Editing a minibinder against a bacterial SCP2 domain

The target is an SCP2 domain-containing protein from Betaproteobacteria. Its binding site is largely helical, bordered by loops, and mixes hydrophobic and charged side chains.

Target sequence: MKKTTTKKVAGEETGVPAQLKALFRSFSKLAEQAGEGRPLLRGLRVAHDPTADRFVVVHAGSRVEFVLTITGDSATRHAEVECRAMDTAGATEASPIASFQFDERGVITESTVSELANEKVDITSGAWSVVAAVLWKNMHAQV

Starting binder, 77 residues: RIRELLDLARRTYPQFAEIERRALPVLRRSGPGEPLSAADRAELDRIWEESGDYEFLKIFVGQELPELQAYARERAQ

Predicted complex (target, then binder):
């Protein structure tokens, strides 16, 4: 009987990169729930990109783009997220207003907002803290 | 300026004015850059929890503390 070679299905992703993307998607879904759970965030919406490497938070007339980049080698693999203000035409600012990194456990290891260190992006309290921090940075940038 | 941030927050979040009303008296008890006392920290945490917006308010005040302390004292004069 001939041995059967197992082939990965085209487009399927496994390992740490897949885990990081799943965490980012989980984060975006939790972020969308913040408008129901926090009065100051009422009306918050998330616009998803079909490719799952970015999403846009819309709140109080502001739009902020979150873009995922997976970086590092097999020993240091992690997610980097850059957050940029957008105008209504969809153009983004050259400099991010905030950025953070998380590992394959979803733990934030570095952030431009120090209060986010050690938060988890895949639980409600962590996701809502990130959204709150980024929206505050966006307001700060407007003034 | 903290005044512009507070004006924007009040216009953007109708509930913000009431939270501000409760928090400013506590913030005025210390000078700009002074660490909050344990009692003042605890009282602010209660206000954040009772408001239902703990994450946002903790981050906002943490990021702006010295300027908020100064603002709180200016409003008392």
């Amino acid at each position: 009987m001939k041995k059967t070679t197992t082939k990965k299905v085209a487009g399927e992703e496994t390992g740490v990169p897949a885990q990081l993307k799943a965490l980012f998607r989980s984060f975006s879904k939790l972020a969308e729930q913040a408008g129901e759970g926090r009065p100051l965030l009422r009306g918050l919406r998330v616009a998803h990109d079909p490719t799952a490497d970015r999403f846009v938070v819309v709140h109080a007339g502001s739009r902020v783009e979150f873009v995922l980049t997976i970086t590092g080698d097999s020993a240091t693999r992690h997610a980097e997220v850059e957050c940029r203000a957008m105008d209504t035409a969809g153009a983004t600012e050259a400099s991010p207003i905030a950025s953070f990194q998380f590992d394959e456990r979803g733990v934030i290891t570095e952030s431009t907002v120090s209060e986010l260190a050690n938060e988890k992006v895949d639980i409600t309290s962590g996701a809502w803290s990130v959204v709150a921090a980024v929206l505050w940075k966006n307001m700060h940038a407007q003034v | 300026r903290i005044r512009e941030l507070l004006d924007l927050a009040r216009r953007t979040y109708p509930q913000f004015a009431e939270i501000e009303r409760r928090a400013l008296p506590v913030l005025r008890r210390s000078g700009p850059g002074e660490p909050l006392s344990a009692a003042d920290r605890a009282e602010l945490d209660r206000i954040w929890e009772e408001s239902g917006d703990y994450e946002f308010l903790k981050i906002f005040v943490g990021q702006e503390l010295p300027e908020l302390q100064a603002y709180a004292r200016e409003r008392a004069q």

All structures and outcomes here are model predictions, untested by experiment.

Residues belong to the binder unless identified as the target's. Initially, L5 and L8 in helix 1 lie against the target's M139 to V143 stretch. Loop residues Y13 and D53 touch target L40, while F56 and F60 in helix 4 meet target W136.

Round 1. Engagement of the target by the L8I/F56R variant is predicted to wane sharply. No reliable bound arrangement emerges. L8 originally touches target M139 and Q142, and F56 sits among target L40, A132, W136 and M139. A charge in that hydrophobic patch is a plausible cause, though the helix 1 edit may contribute.

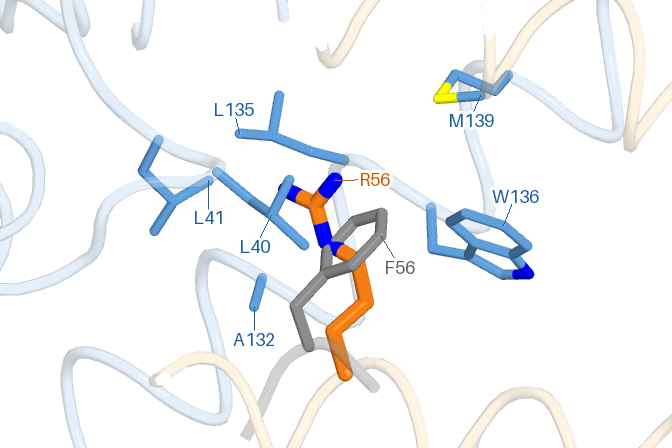
F56→R near target L40, A132, W136 and M139, with the old side chain gray, the new one orange and target residues blue. Each close-up shows one of several predicted models, with close polar atoms joined by dashes; a bond that most other predictions lack is treated as absent in the text.

Round 2. For L8H/Q63G, predicted affinity is far lower than for the starting design. Again the binder cannot be placed with confidence. Glycine removes the helix 4 side chain that hydrogen-bonds to target E115 and touches target W136, and it may loosen the helix. Its effect cannot be separated from that of histidine.

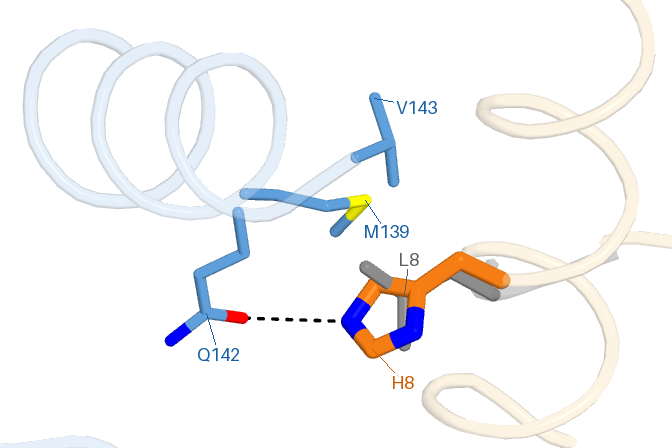
L8→H beside target M139, Q142 and V143.

Round 3. The K58→R variant is expected to bind more tightly than the starting design. This helix 4 lysine has no stable partner, whereas arginine forms a salt bridge with target E119 and a hydrogen bond to target S129. Its broad guanidinium group probably suits reaching both. The edit is kept.

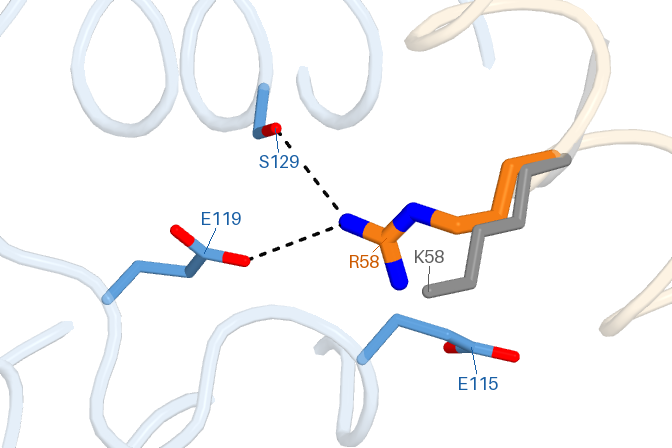
K58→R with target E115, E119 and S129.

Round 4. F56P/R75E brings a large predicted improvement on the best design so far. Proline retains phenylalanine's contacts with target L40 and A132, adds target R38 and L41, and hydrogen-bonds through its backbone to target W136. T12 and Y13 gain packing, although Q63 loses its bond to target E115. The compact ring may let the surfaces settle together. Position 75, in the same helix, has no lasting contact before or after, but an indirect contribution remains possible. Both edits carry forward.

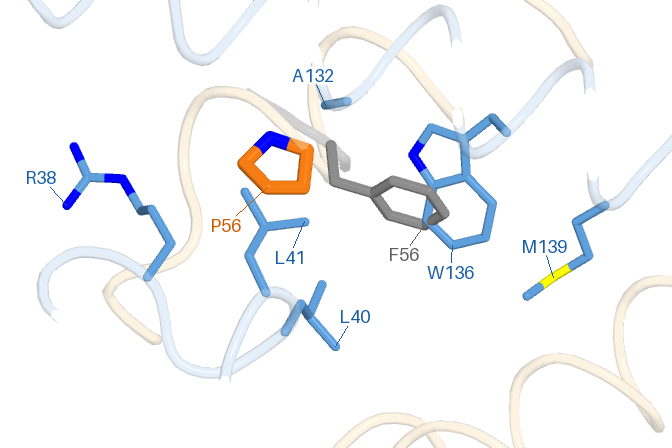
F56→P among target R38, L40, L41, A132, W136 and M139.

Round 5. If Y13F/E55D is introduced, predicted binding is essentially unchanged. Phenylalanine preserves the loop tyrosine's packing against target L40, H59, W136 and M139. In helix 4, the shorter aspartate keeps the salt bridge to target R38 but no longer reaches target S125 and S129. Neither edit is kept.

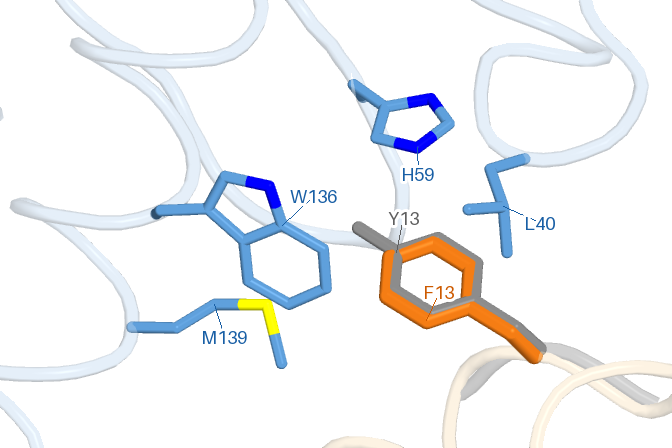
Y13→F against target L40, H59, W136 and M139.

Round 6. With E55→D alone, predicted engagement falls steeply. No dependable complex is found. Glutamate's extra carbon may help it pair with target R38 while lying along target S125, W128 and S129. Yet aspartate is tolerated alongside Y13→F, a difference the contacts do not explain, so any length requirement is uncertain.

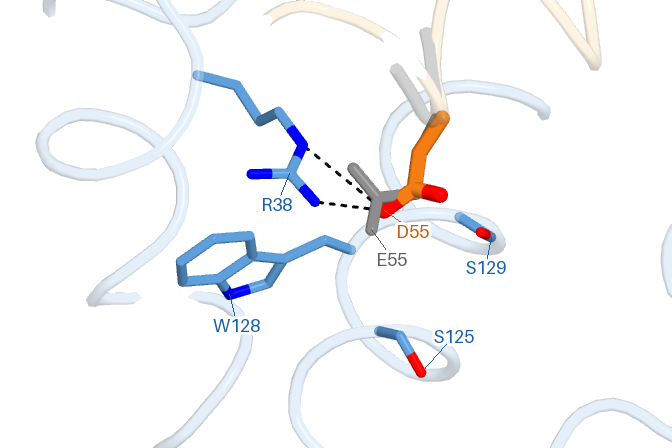
E55→D near target R38, S125, W128 and S129.

Round 7. Variant D53A/I59M has much lower computed affinity than the best design so far. Alanine gives up the loop aspartate's packing on target P39 and L40 and its hydrogen bond to the target L40 backbone. Neighboring contacts from Q15 also disappear. Methionine reaches beyond isoleucine's helix 4 footprint to target V113, E115 and K137. Losing the loop anchor could explain the decline, but neither edit is isolated.

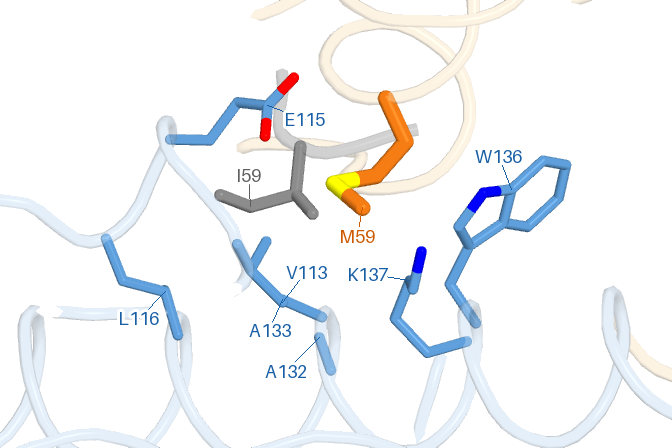
I59→M among target V113, E115, A133, W136 and K137.

Round 8. The L8K/E64Y variant should, by prediction, bind more tightly than the best design so far. Lysine keeps leucine's contacts with target M139 and V143 and adds target Q142, probably because its hydrocarbon stem can pack while its charge stays exposed. In helix 4, tyrosine both packs against and hydrogen-bonds to target H140, which glutamate only grazes at this stage. Either could supply the gain, and both are kept.

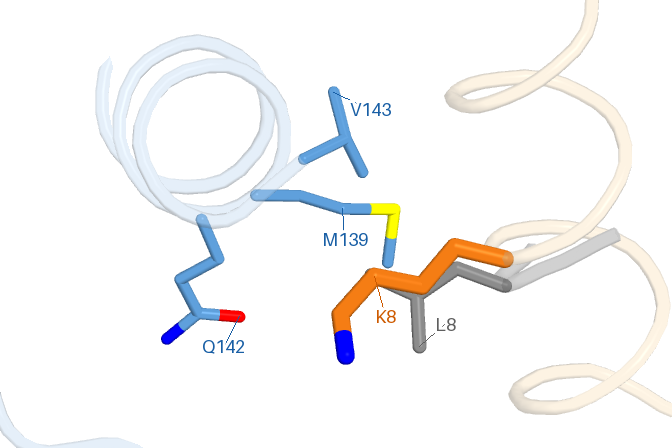
L8→K beside target M139, Q142 and V143.

Round 9. R58V/F60I is a large predicted regression from the best design so far. The complex has no trustworthy geometry. Valine cannot reproduce arginine's bonds to target E119 and S129, and isoleucine lacks the aromatic face that F60 presents to target W136. Either loss could matter, as could placing two β-branched residues in helix 4.

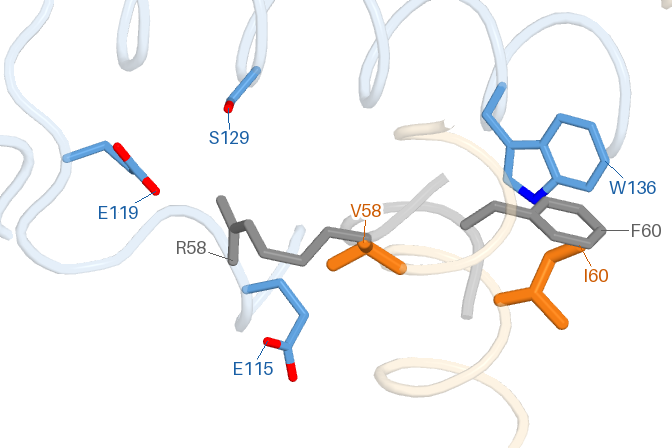
R58→V and F60→I near target E115, E119, S129 and W136.

Round 10. If Y13I/G62R is introduced, the predicted verdict is weaker binding. Isoleucine still touches target L40 and W136 but loses target M139 and H59, including a hydrogen bond that tyrosine now makes to the latter. Arginine in helix 4 bonds to the backbone of target E115, which glycine merely brushes. That gain may not repay the lost ring, though arginine could carry its own cost.

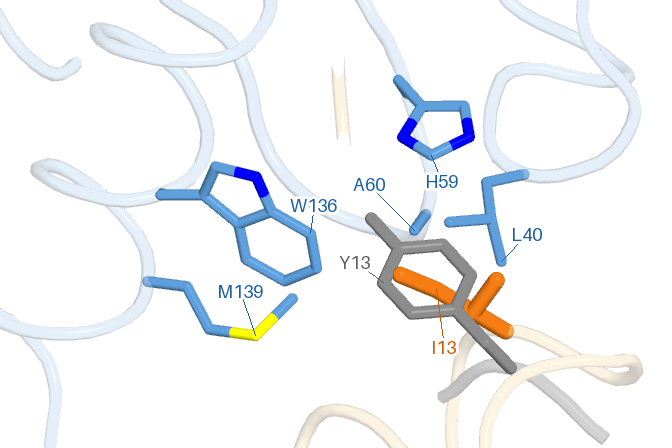
Y13→I among target L40, H59, W136 and M139.

Round 11. Modelled engagement by the I59→A variant drops sharply. Isoleucine rests on target S129 and A133, whereas alanine only skims target E115. The binder shifts, and R1 and Y13 lose their hydrogen bonds to the target. This single edit suggests that bulk against those small target residues helps seat the whole binder.

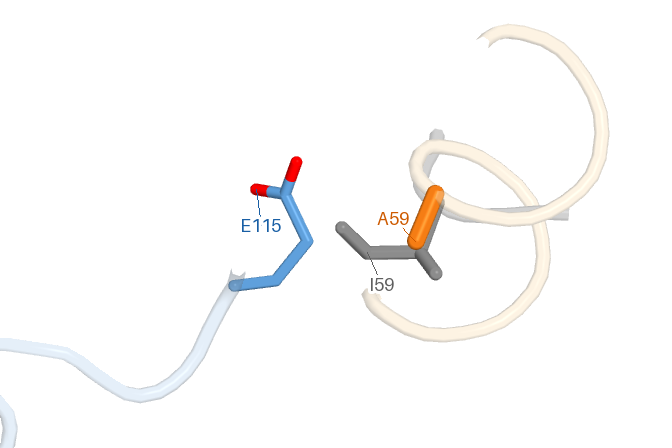
I59→A near target E115, with the old binder superimposed on the new pose.

Round 12. For E55Q/Y64F, predicted affinity is similar to that of the best design so far. Glutamine replaces the salt bridge to target R38 with a hydrogen bond and keeps the packing on target S125 and W128. Phenylalanine still lies against target H140 without hydrogen-bonding to it. Neither the charge nor the hydroxyl seems essential in this pairing, which is not adopted.

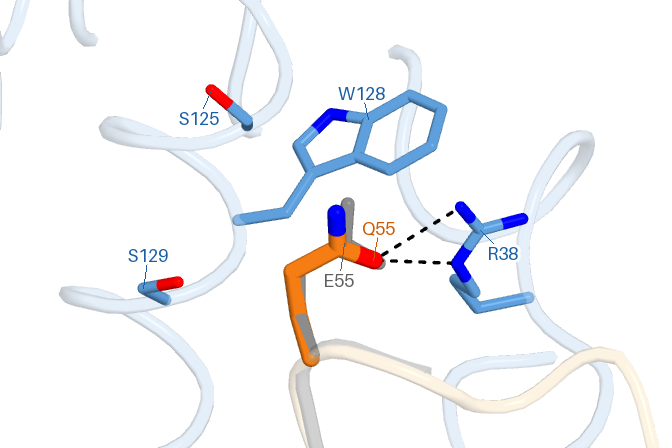
E55→Q with target R38, S125, W128 and S129.

Round 13. The A9G/Q63W variant is expected to bind much less tightly than the best design so far. Glycine loses alanine's contact with target W136 and may destabilize helix 1. Tryptophan keeps glutamine's contacts with target V113 and A133 and adds target E115, W136 and K137. However, E4, K8 and Y13 each lose a contact, so the large ring may gain locally at the expense of overall fit.

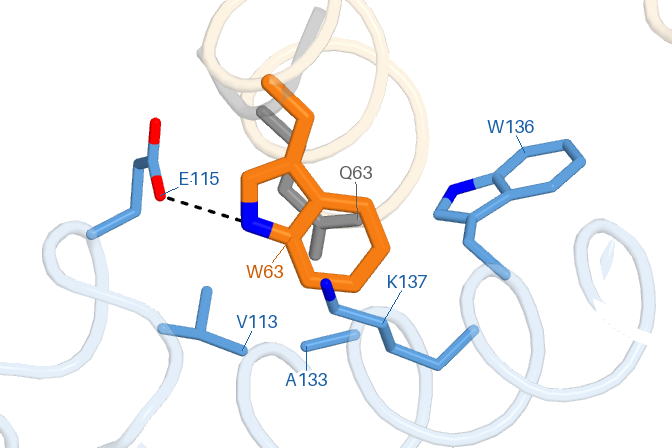
Q63→W among target V113, E115, A133, W136 and K137.

Round 14. D53→N represents no appreciable predicted change from the best design so far. Asparagine preserves the packing on target P39 and L40 and the bond to the target L40 backbone, although Q15 and P56 lose some packing. Shape and hydrogen bonding appear to matter more than charge here. Aspartate stays.

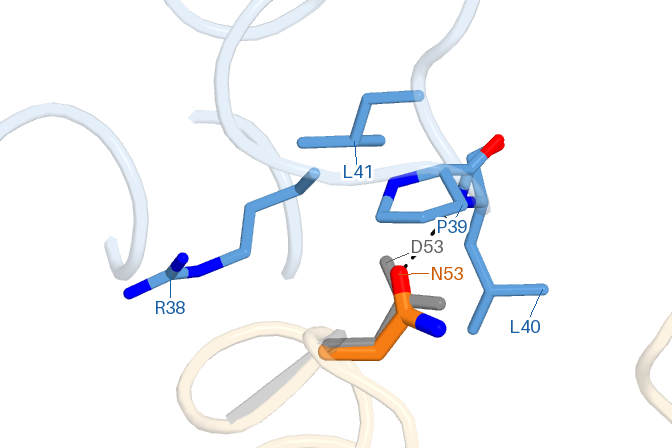
D53→N beside target R38, P39, L40 and L41.

Round 15. If A9V/Q63L is introduced, computed binding stays about level. Valine maintains alanine's contact with target W136, and leucine moves from glutamine's partners, target V113 and A133, to that same tryptophan. Moderate hydrophobic side chains appear to fit without offering an advantage, and the pair is set aside.

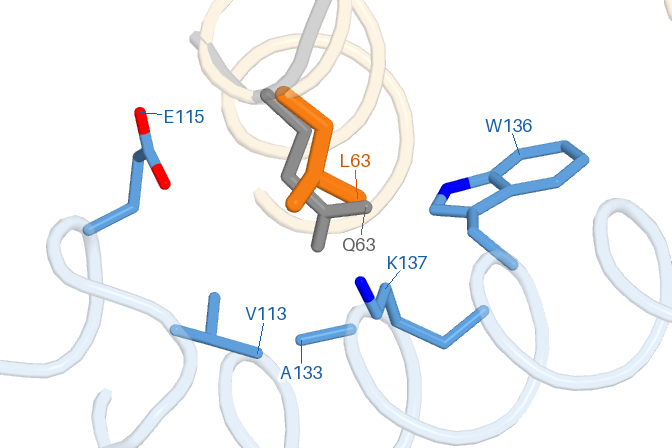
Q63→L near target V113, A133 and W136.

Round 16. Predicted engagement by the R1S/L5M variant persists largely unchanged. Serine loses the N-terminal arginine's hydrogen bond to the target H140 backbone. Methionine keeps leucine's contacts with target M139 and H140 and adds target W136. The changes may be minor or may cancel, and neither is retained.

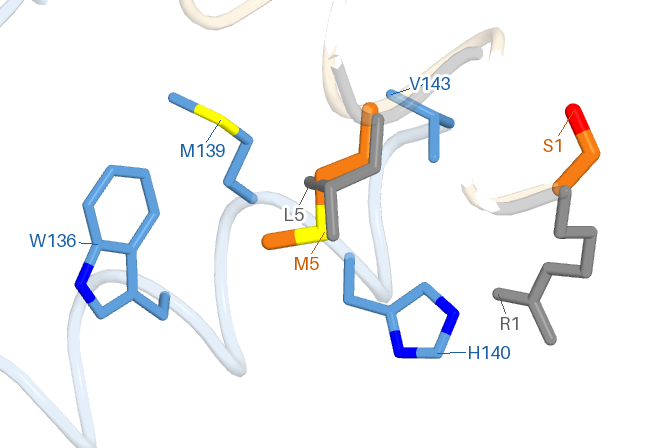
L5→M and R1→S near target W136, M139, H140 and V143.

Round 17. Variant P56I/Q63W has far lower predicted affinity than the best design so far. Isoleucine keeps most of proline's contacts, including the backbone bond to target W136, but loses target R38. Tryptophan again spreads onto target E115, W136 and K137, while R1, E4 and L5 lose contacts. Its presence in two steep declines makes it suspect, although it is never tried alone.

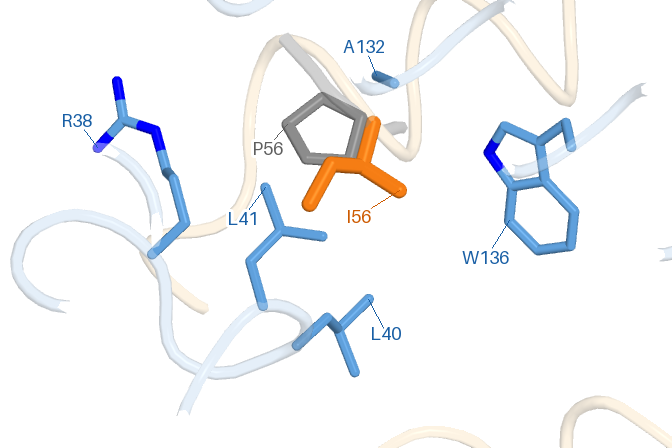
P56→I among target R38, L40, L41, A132 and W136.

The best design overall comes from round 8 and carries L8K/F56P/K58R/E64Y/R75E. It is predicted to bind far better than the start, with a confidently modelled interface.

Final binder: RIRELLDKARRTYPQFAEIERRALPVLRRSGPGEPLSAADRAELDRIWEESGDYEPLRIFVGQYLPELQAYAREEAQ

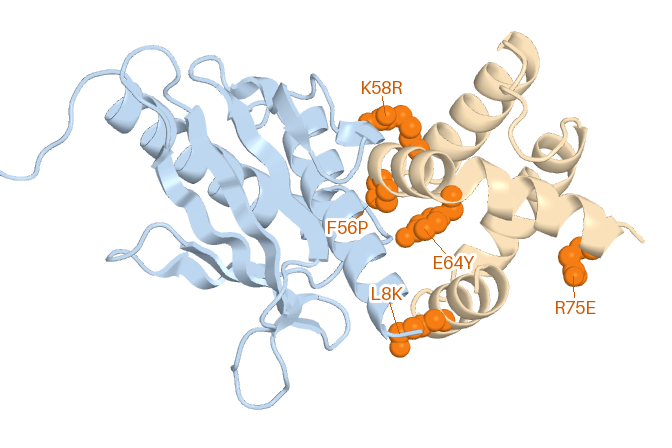
The final complex, with the target pale blue, the binder pale orange and side chains that differ from the start as orange spheres.

For this target, the predictions favor nonpolar coverage of its L40, W136 and M139, supplied by compact proline at binder position 56 and aromatic rings at 13 and 60. The clearest evidence, from single edits, supports arginine at 58 for target E119 and S129, isoleucine's bulk at 59 for target A133, and either aspartate or asparagine at 53 for the target L40 backbone. Paired edits support glutamate or glutamine at 55 facing target R38, and lysine at 8 together with an aromatic ring at 64 against target H140.

The predictions argue against alanine at 59 and make aspartate at 55 risky. With less certainty, because the edits come in pairs, they disfavor arginine or isoleucine at 56, alanine at 53, loss of the rings at 13 and 60, glycine at 9 or 63, and tryptophan at 63.